Side-chain replacements in a minibinder against a pyridoxamine 5'-phosphate oxidase domain protein

A binder at this site has to cover exposed hydrophobic side chains while accommodating the amides, backbone groups and positive charges that lie among them. Covering a polar group costs it its water, so the difficulty is deciding where to offer packing and where to offer a hydrogen bond or a countercharge. The target is a pyridoxamine 5'-phosphate oxidase N-terminal domain-containing protein from Anaerolineaceae, and the binder is a helical minibinder of 94 residues. Every statement about binding here rests on computed assessments of predicted structures, not on measurement.

Target sequence: MMNEGQLDWLESGQFITLTTFRKNGQAVPTPVWFVWQDDRLYVYTQEQSGKAKRIRANGRALIAPSDVRGNPLGDFIDARGKILRDADKIKQVDRLFDKKYGIQRKLIGLMSRFRGGRSQATPCFLEFVLNPEKETAG

Starting binder sequence: SFDEFFRFLHSLYLAIYALLEGDERVRVEAAYKEAVAFAKEAEREHRRKQRNGEPDDFDPLEFMEQFIDIFMNQALPILREHFRRNGLGGRRRR

Folding the sequences together gives this model.
């Protein structure tokens, strides 16, 4: 169960530590940008990234609030992730990232476009449900 | 590539520098140098792993999100103070 402090960082925080798991069980924690809407957490990444591959394989994740340097600011929360495929939802989430991170995101997008002209940098959005086992308490 | 990233960051820094003056420029230059040092350390780590035959798990997007936030997190307060003192230059009277 999330406490009020955890809900506050979901609405105002800049970074989370997103931990995903390799097949051998190895945890891979990374600090990433995120958006929060309608009890769902979204992460922007690339199709060939390790985190996208791991979420595609099992969907298991742990999420904690983080500072910009990746130091966790609270307890990790269980999460279940999947790749977002609905074109309308992708457009909506993409707009939420633009609103939250503004010009910083546009600058990163421009750099990624230089690399992805022919070979890669295909955008991929991840959608997470937090505390999925606790949803059925009713 | 890191080369494209460094050119981009330098352009961003120059744009911010042009908007500022006096001690503001000294402070933003210090922030820029710190951010460049962070990026050079990441580049060296990446090259070391390649030389050692270790798996390359470097994620450029993660790096860029951290790097830009580190620089902008230091630069934004300086810009906000500057604009508050000088207005935006365009809307001083209404």
């Amino acid at each position: 169960m999330m406490n009020e402090g955890q809900l506050d960082w979901l609405e105002s925080g800049q970074f989370i530590t997103l931990t995903t798991f390799r097949k051998n069980g190895q945890a891979v924690p990374t600090p990433v940008w995120f958006v929060w809407q309608d009890d769902r957490l979204y992460v922007y990444t690339q199709e060939q990234s390790g985190k996208a591959k791991r979420i595609r394989a099992n969907g298991r994740a742990l999420i904690a609030p983080s500072d910009v340097r990746g130091n966790p600011l609270g307890d990790f929360i269980d999460a279940r992730g999947k790749i977002l495929r609905d074109a309308d939802k992708i457009k909506q989430v993409d707009r939420l990232f633009d609103k939250k991170y503004g010009i910083q995101r546009k600058l990163i997008g421009l750099m990624s476009r230089f690399r992805g002209g022919r070979s890669q940098a295909t955008p991929c959005f991840l959608e997470f449900v937090l505390n999925p086992e606790k949803e059925t308490a009713g | 590539s890191f080369d494209e990233f460094f050119r981009f960051l330098h352009s961003l820094y120059l744009a911010i520098y042009a908007l500022l003056e006096g001690d503001e420029r000294v402070r933003v230059e210090a922030a820029y140098k710190e951010a460049v040092a962070f990026a050079k350390e990441a580049e060296r780590e990446h090259r070391r792993k390649q030389r050692n035959g270790e798996p390359d798990d470097f994620d450029p997007l993660e790096f860029m999100e951290q790097f830009i936030d580190i620089f902008m997190n230091q630069a934004l307060p300086i810009l906000r103070e500057h604009f508050r003192r000088n207005g935006l230059g365009g809307r001083r009277r209404r």

In the starting model, most contacts come from binder helix 3, which lies against target strand residues such as F15, P31 and Y44 and helical residues such as I108 and M111. Helix 1 also reaches target M111, while binder E34 in helix 2 and D59 in a loop pair with target R69 and K51. Each mutant is made from, and compared with, the best design so far, called the parent.

The pair E62T and M64V, both in helix 3, is predicted to impair binding. In the parent, E62 hydrogen bonds to target T30 and forms a salt bridge with K51, while M64 rests against target I108 and M111. Both new residues are shorter and beta-branched, which could cost reach and helix stability, but the mutant cannot be placed reliably on the target, so this remains an inference.

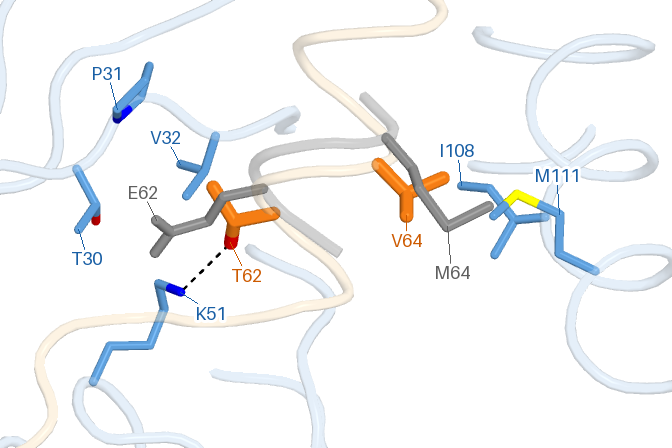
E62T and M64V near target T30, K51, I108 and M111, with old side chains in gray, new ones in orange and target residues in blue. Only one of the repeated predictions is pictured each time, with dashes for its possible hydrogen bonds; some don't hold up in repeat predictions, and the text doesn't count them.

E65F with Q66Y is also predicted to impair binding. These helix 3 residues do two jobs each: E65 packs against target F15 and W33 and hydrogen bonds to the W33 backbone, and Q66 touches target P31 and bonds to the V68 backbone. Aromatic rings probably cannot reproduce those bonds, although there is no dependable model of the mutant complex to confirm it.

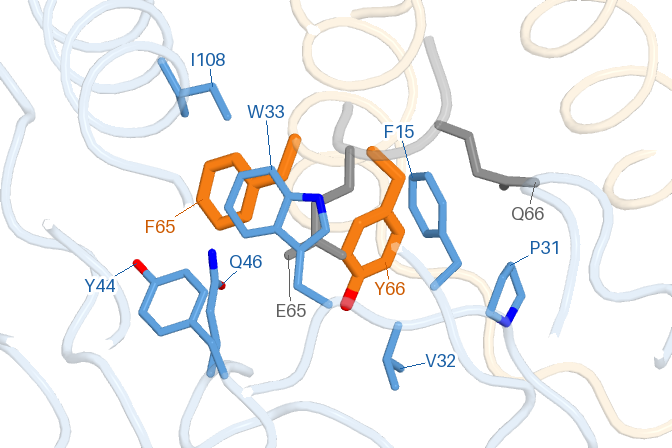
E65F and Q66Y with target F15, P31, W33 and Y44.

Combining E34Y and E65M impairs predicted binding too, and the starting design remains the parent. The mutant gives up the carboxylate that pairs with target R69 and the one that meets the target W33 backbone. Its placement is uncertain, and the cost cannot be divided between the replacements.

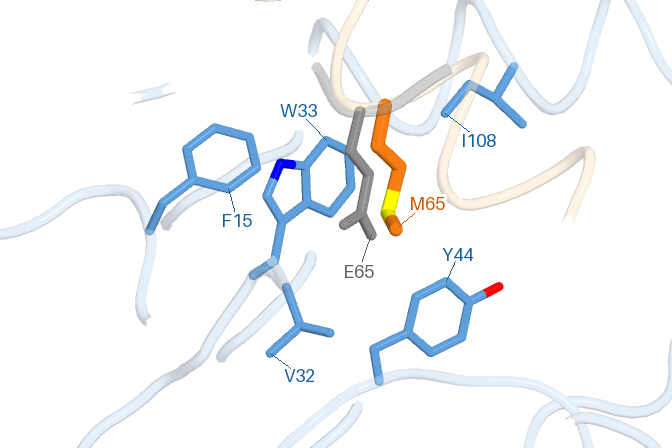
E65M beside target F15, W33 and I108.

F8M and S11L, in helix 1, are predicted to improve binding, and both are carried forward. F8 touches target M111, whereas the flexible M8 lies against both M111 and F114. Position 11 makes no steady target contact as either serine or leucine. Broader packing may explain the gain, but leucine could also help by favoring the helix.

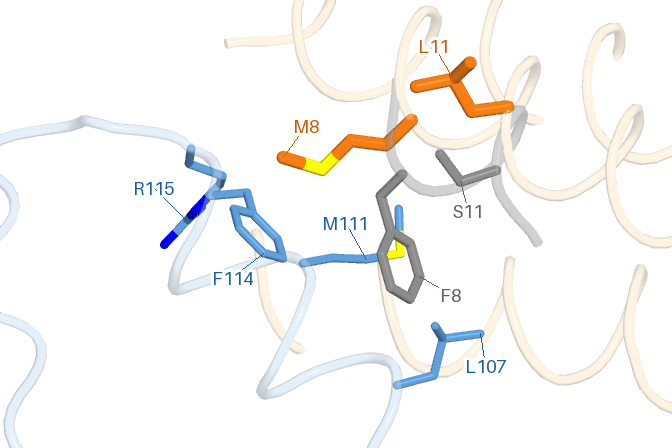
F8M and S11L with target L107, M111, F114 and R115.

With D57E, L61Y and Q66D together, predicted binding is severely impaired. In the parent, loop residue D57 pairs with target R22, L61 sits on target Y44 and T45, and Q66 fits against target F15, P31 and V68 while bonding to the V68 backbone. No reliable arrangement emerges for the mutant. Tyrosine may be too bulky, or aspartate too short and unable to donate a hydrogen bond as glutamine can.

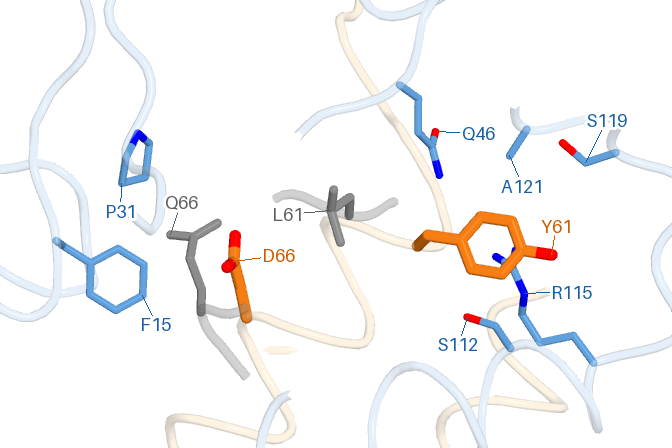
Q66D and L61Y, laid onto the parent's pose, with target F15, P31, Q46 and S112.

F38W alone, in helix 2, is predicted to impair binding greatly. F38 lies against target R69, and with tryptophan there the complex is no longer modelled with confidence. The larger ring may be hard to accommodate in this particular parent, but the contacts do not establish why.

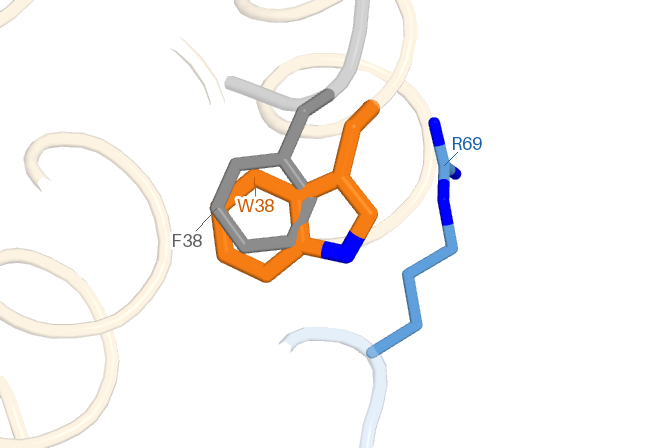
F38W next to target R69.

D57E by itself leaves predicted binding essentially unchanged and is not kept. The longer acid retains the salt bridge to target R22 and adds one to R54, without evident benefit. This suggests that the earlier triple mutant suffers mainly from L61Y, Q66D or both.

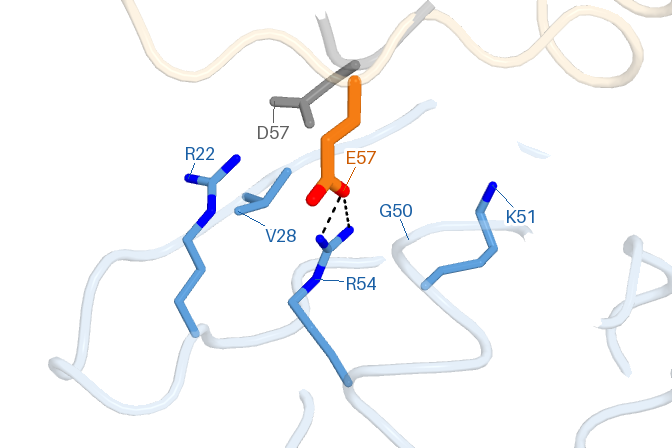
D57E among target R22, V28, K51 and R54.

D69S, in helix 3, is predicted to improve binding greatly and joins the parent. D69 lies against target F15 and V68 with no hydrogen bond or salt bridge to the target. Serine keeps the F15 contact and hydrogen bonds to target Q14, W33 and Q104. The likely explanation is that a small hydroxyl fits these polar groups, where a carboxylate loses water without compensation. Elsewhere, binder L12 gains contact with target L107 and binder N73 bonds to target Q14, while binder F5, F38 and I68 lose their packing against target M111, R69 and Q104, respectively.

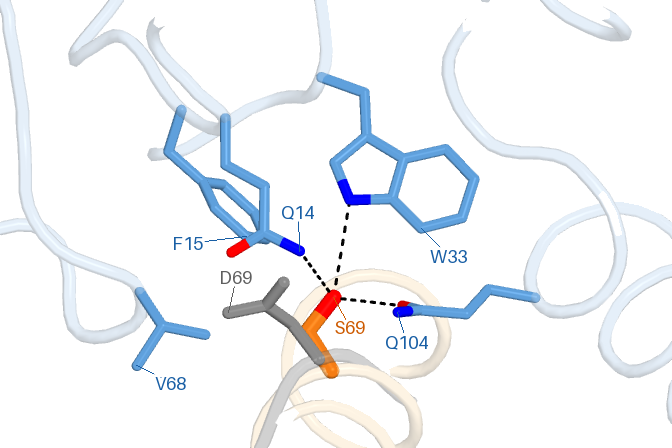
D69S with target Q14, F15, W33, V68 and Q104.

On this new parent, F38W makes no appreciable difference to predicted binding, and phenylalanine stays. F38 now only grazes target R69, and tryptophan restores packing there to no advantage. The same replacement is very costly before D69S, so its effect evidently depends on the rest of the interface.

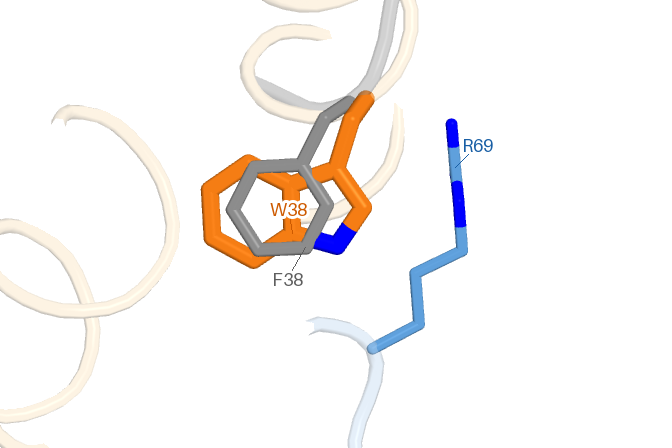
F38W and target R69 in the binder carrying S69.

Trimming helix 3 with L76A is predicted to be neutral and is not adopted. Leucine touches target I103, while alanine has no lasting contact with the target. That piece of hydrophobic packing appears to contribute little.

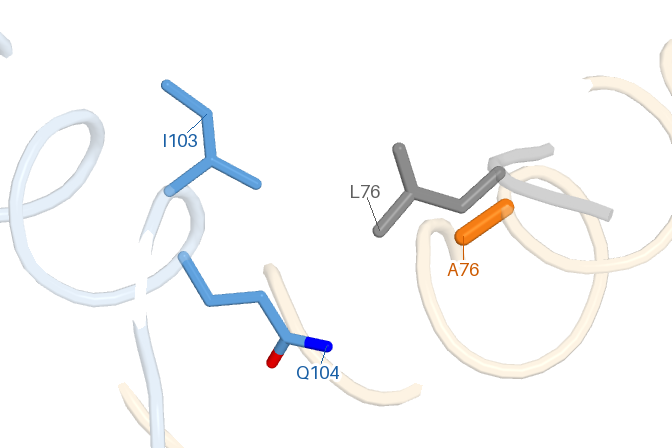
L76A opposite target I103 and Q104.

S69N is predicted to impair binding severely. Serine's hydrogen bonds to target Q14, W33 and Q104 disappear, the binder shifts, and asparagine merely brushes target P31, V32 and W33. New contacts form, including a salt bridge from binder E62 to target R54, but binder D59 loses target K51 and binder L61 leaves target Y44. Since neutral asparagine and charged aspartate both fare much worse than serine, size and geometry probably matter here, beyond any effect of charge.

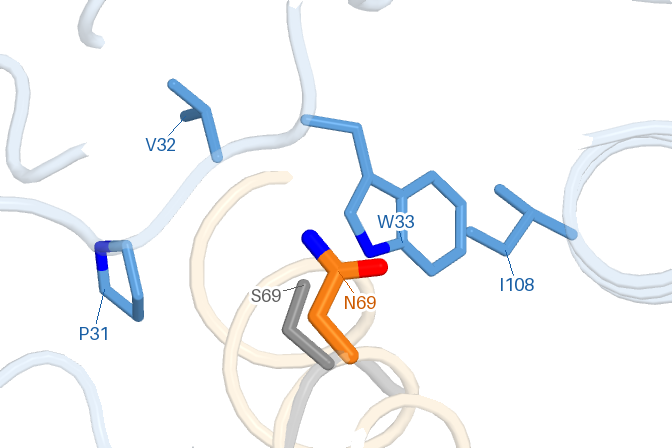
S69N, with the parent laid onto the mutant's pose, near target P31, V32, W33 and I108.

Together, F5Y, E62S and F67L improve predicted binding, and all three pass into the parent. In helix 1, Y5 keeps phenylalanine's contact with target R115, adds a hydrogen bond to it and reaches M111. In helix 3, S62 exchanges glutamate's packing against target T30 and salt bridge with K51 for a hydrogen bond to the P31 backbone. L67 gives up the contact of F67 with target M111, and neighboring I68 trades target W33 and L107 for Q104. The new hydrogen bonds plausibly outweigh the losses, though no replacement is tested alone.

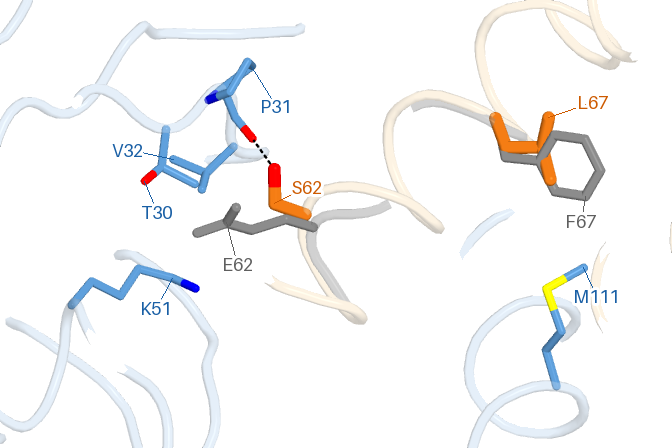
E62S and F67L with target T30, P31, K51 and M111.

E34N has little effect on predicted binding, so the parent stands. The salt bridge to target R69 gives way to a glancing contact. That ion pair seems dispensable, as is common when water competes well for both charges.

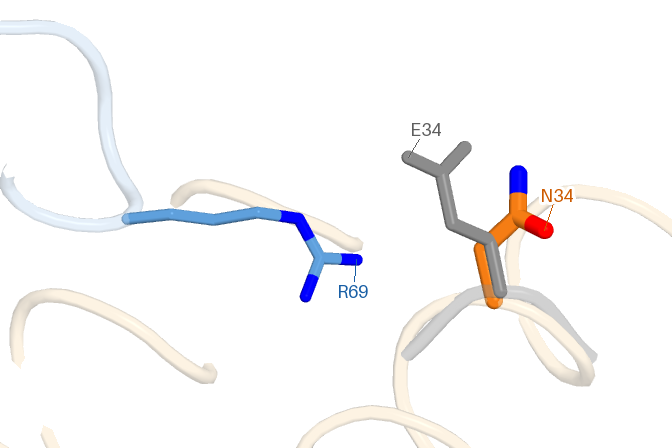
E34N beside target R69.

The mutant carrying Y5E, L61V and S62F shows impaired binding in the prediction. E5 forms a salt bridge with target R115 but loses M111, and V61 keeps target Y44 and T45 while adding Q46. F62 spreads over target T30, V32, V43, T45 and K51, at the expense of the P31 backbone bond. Meanwhile binder D59 loses its salt bridge to target K51, and binder E65 loses target F15 and I108. The large ring may gain its packing by disturbing its neighbors, though the other replacements could share the blame.

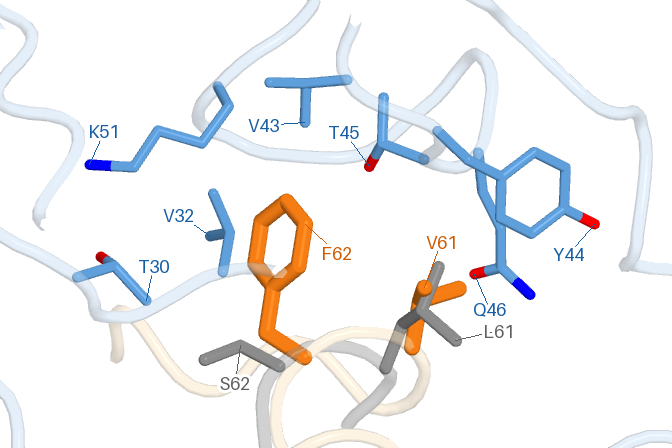
S62F and L61V against target T30, V32, Y44, T45 and K51.

E34S, I70L and N73K are jointly predicted to impair binding. S34 loses the salt bridge to target R69, a loss that E34N tolerates, and L70 touches target V68 as isoleucine does. Suspicion therefore falls on position 73 in helix 3, where asparagine hydrogen bonds to target Q14 and Q104 and lysine finds no stable partner. Binder S69 also loses its bond to target Q14, suggesting that these polar contacts support one another.

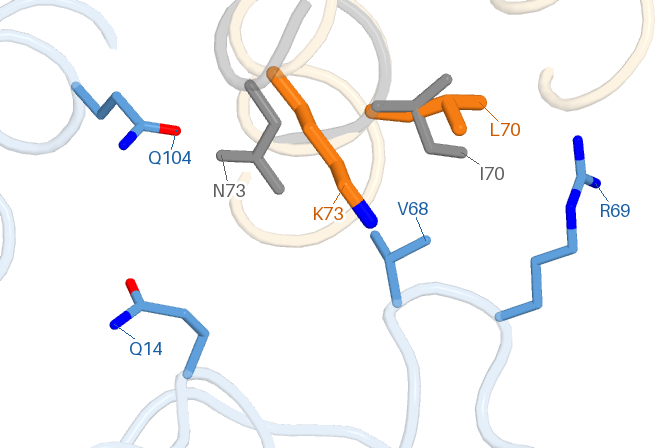
I70L and N73K with target Q14, V68, R69 and Q104.

For S62Q, E65L and I70V, all in helix 3, the prediction is a large impairment of binding. Q62 still bonds to the target P31 backbone, and V70 still touches target V68. L65 packs against target W33, Y44 and I108, but it leaves F15 and cannot make glutamate's bond to the W33 backbone. Binder S69 loses its bond to target Q104 as well. E65L is the likeliest cause, consistent with the other mutants that put a hydrophobic residue there, although none isolates the position.

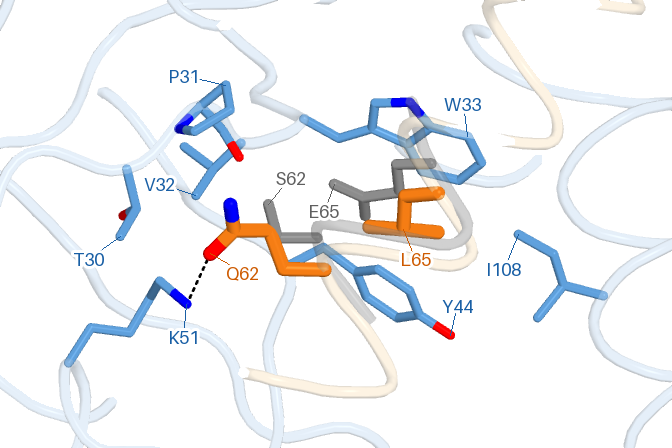
E65L and S62Q near target T30, P31, W33, Y44 and I108.

E34D with L61Q leaves predicted binding about where it is, and neither is retained. Aspartate preserves the salt bridge to target R69. Q61 stays against target Y44 and exchanges leucine's T45 contact for a hydrogen bond to Q46, so this position apparently accepts a polar side chain.

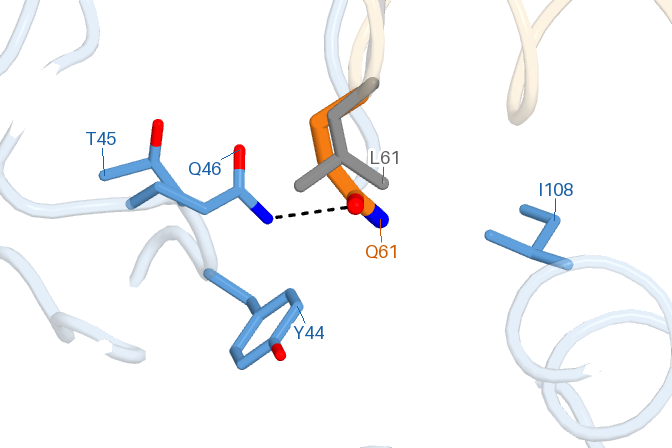
L61Q beside target Y44, T45 and Q46.

The best design overall carries F5Y, F8M, S11L, E62S, F67L and D69S. Its interface is modelled with confidence, and it is predicted to bind far better than the starting design.

Final binder sequence: SFDEYFRMLHLLYLAIYALLEGDERVRVEAAYKEAVAFAKEAEREHRRKQRNGEPDDFDPLSFMEQLISIFMNQALPILREHFRRNGLGGRRRR

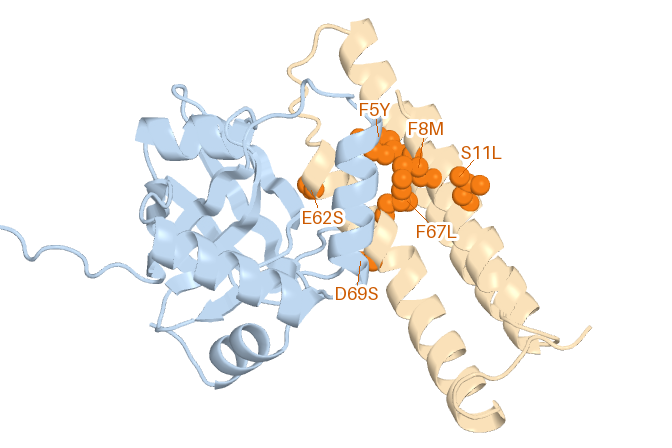
The whole final complex, with the target in pale blue, the binder in pale orange and side chains that differ from the start as orange spheres.

The predictions favor a helix that sets well-fitted polar side chains among hydrophobic contacts. The clearest preference is for serine at binder position 69, bonding to target Q14, W33 and Q104, with N73 alongside sharing Q14 and Q104. Evidence from combined replacements also favors binder E65, Q66 and a small S62, which reach the target backbone at W33, V68 and P31. Around them, binder M8, L12, M64, I68 and M72 cover the target's hydrophobic L107, I108 and M111, and binder Y5 offers both a ring and a hydroxyl to target R115.

The predictions argue against aspartate or asparagine at binder position 69 and, less directly, against hydrophobic residues at 65, tyrosine or aspartate at 66, a large ring at 62 and lysine at 73. Binder positions 34, 57, 61 and 76 tolerate some change, and an extra salt bridge or packing contact does not by itself promise stronger predicted binding. What the models reward most consistently is packing that leaves the hydrogen bonds of helix 3 intact.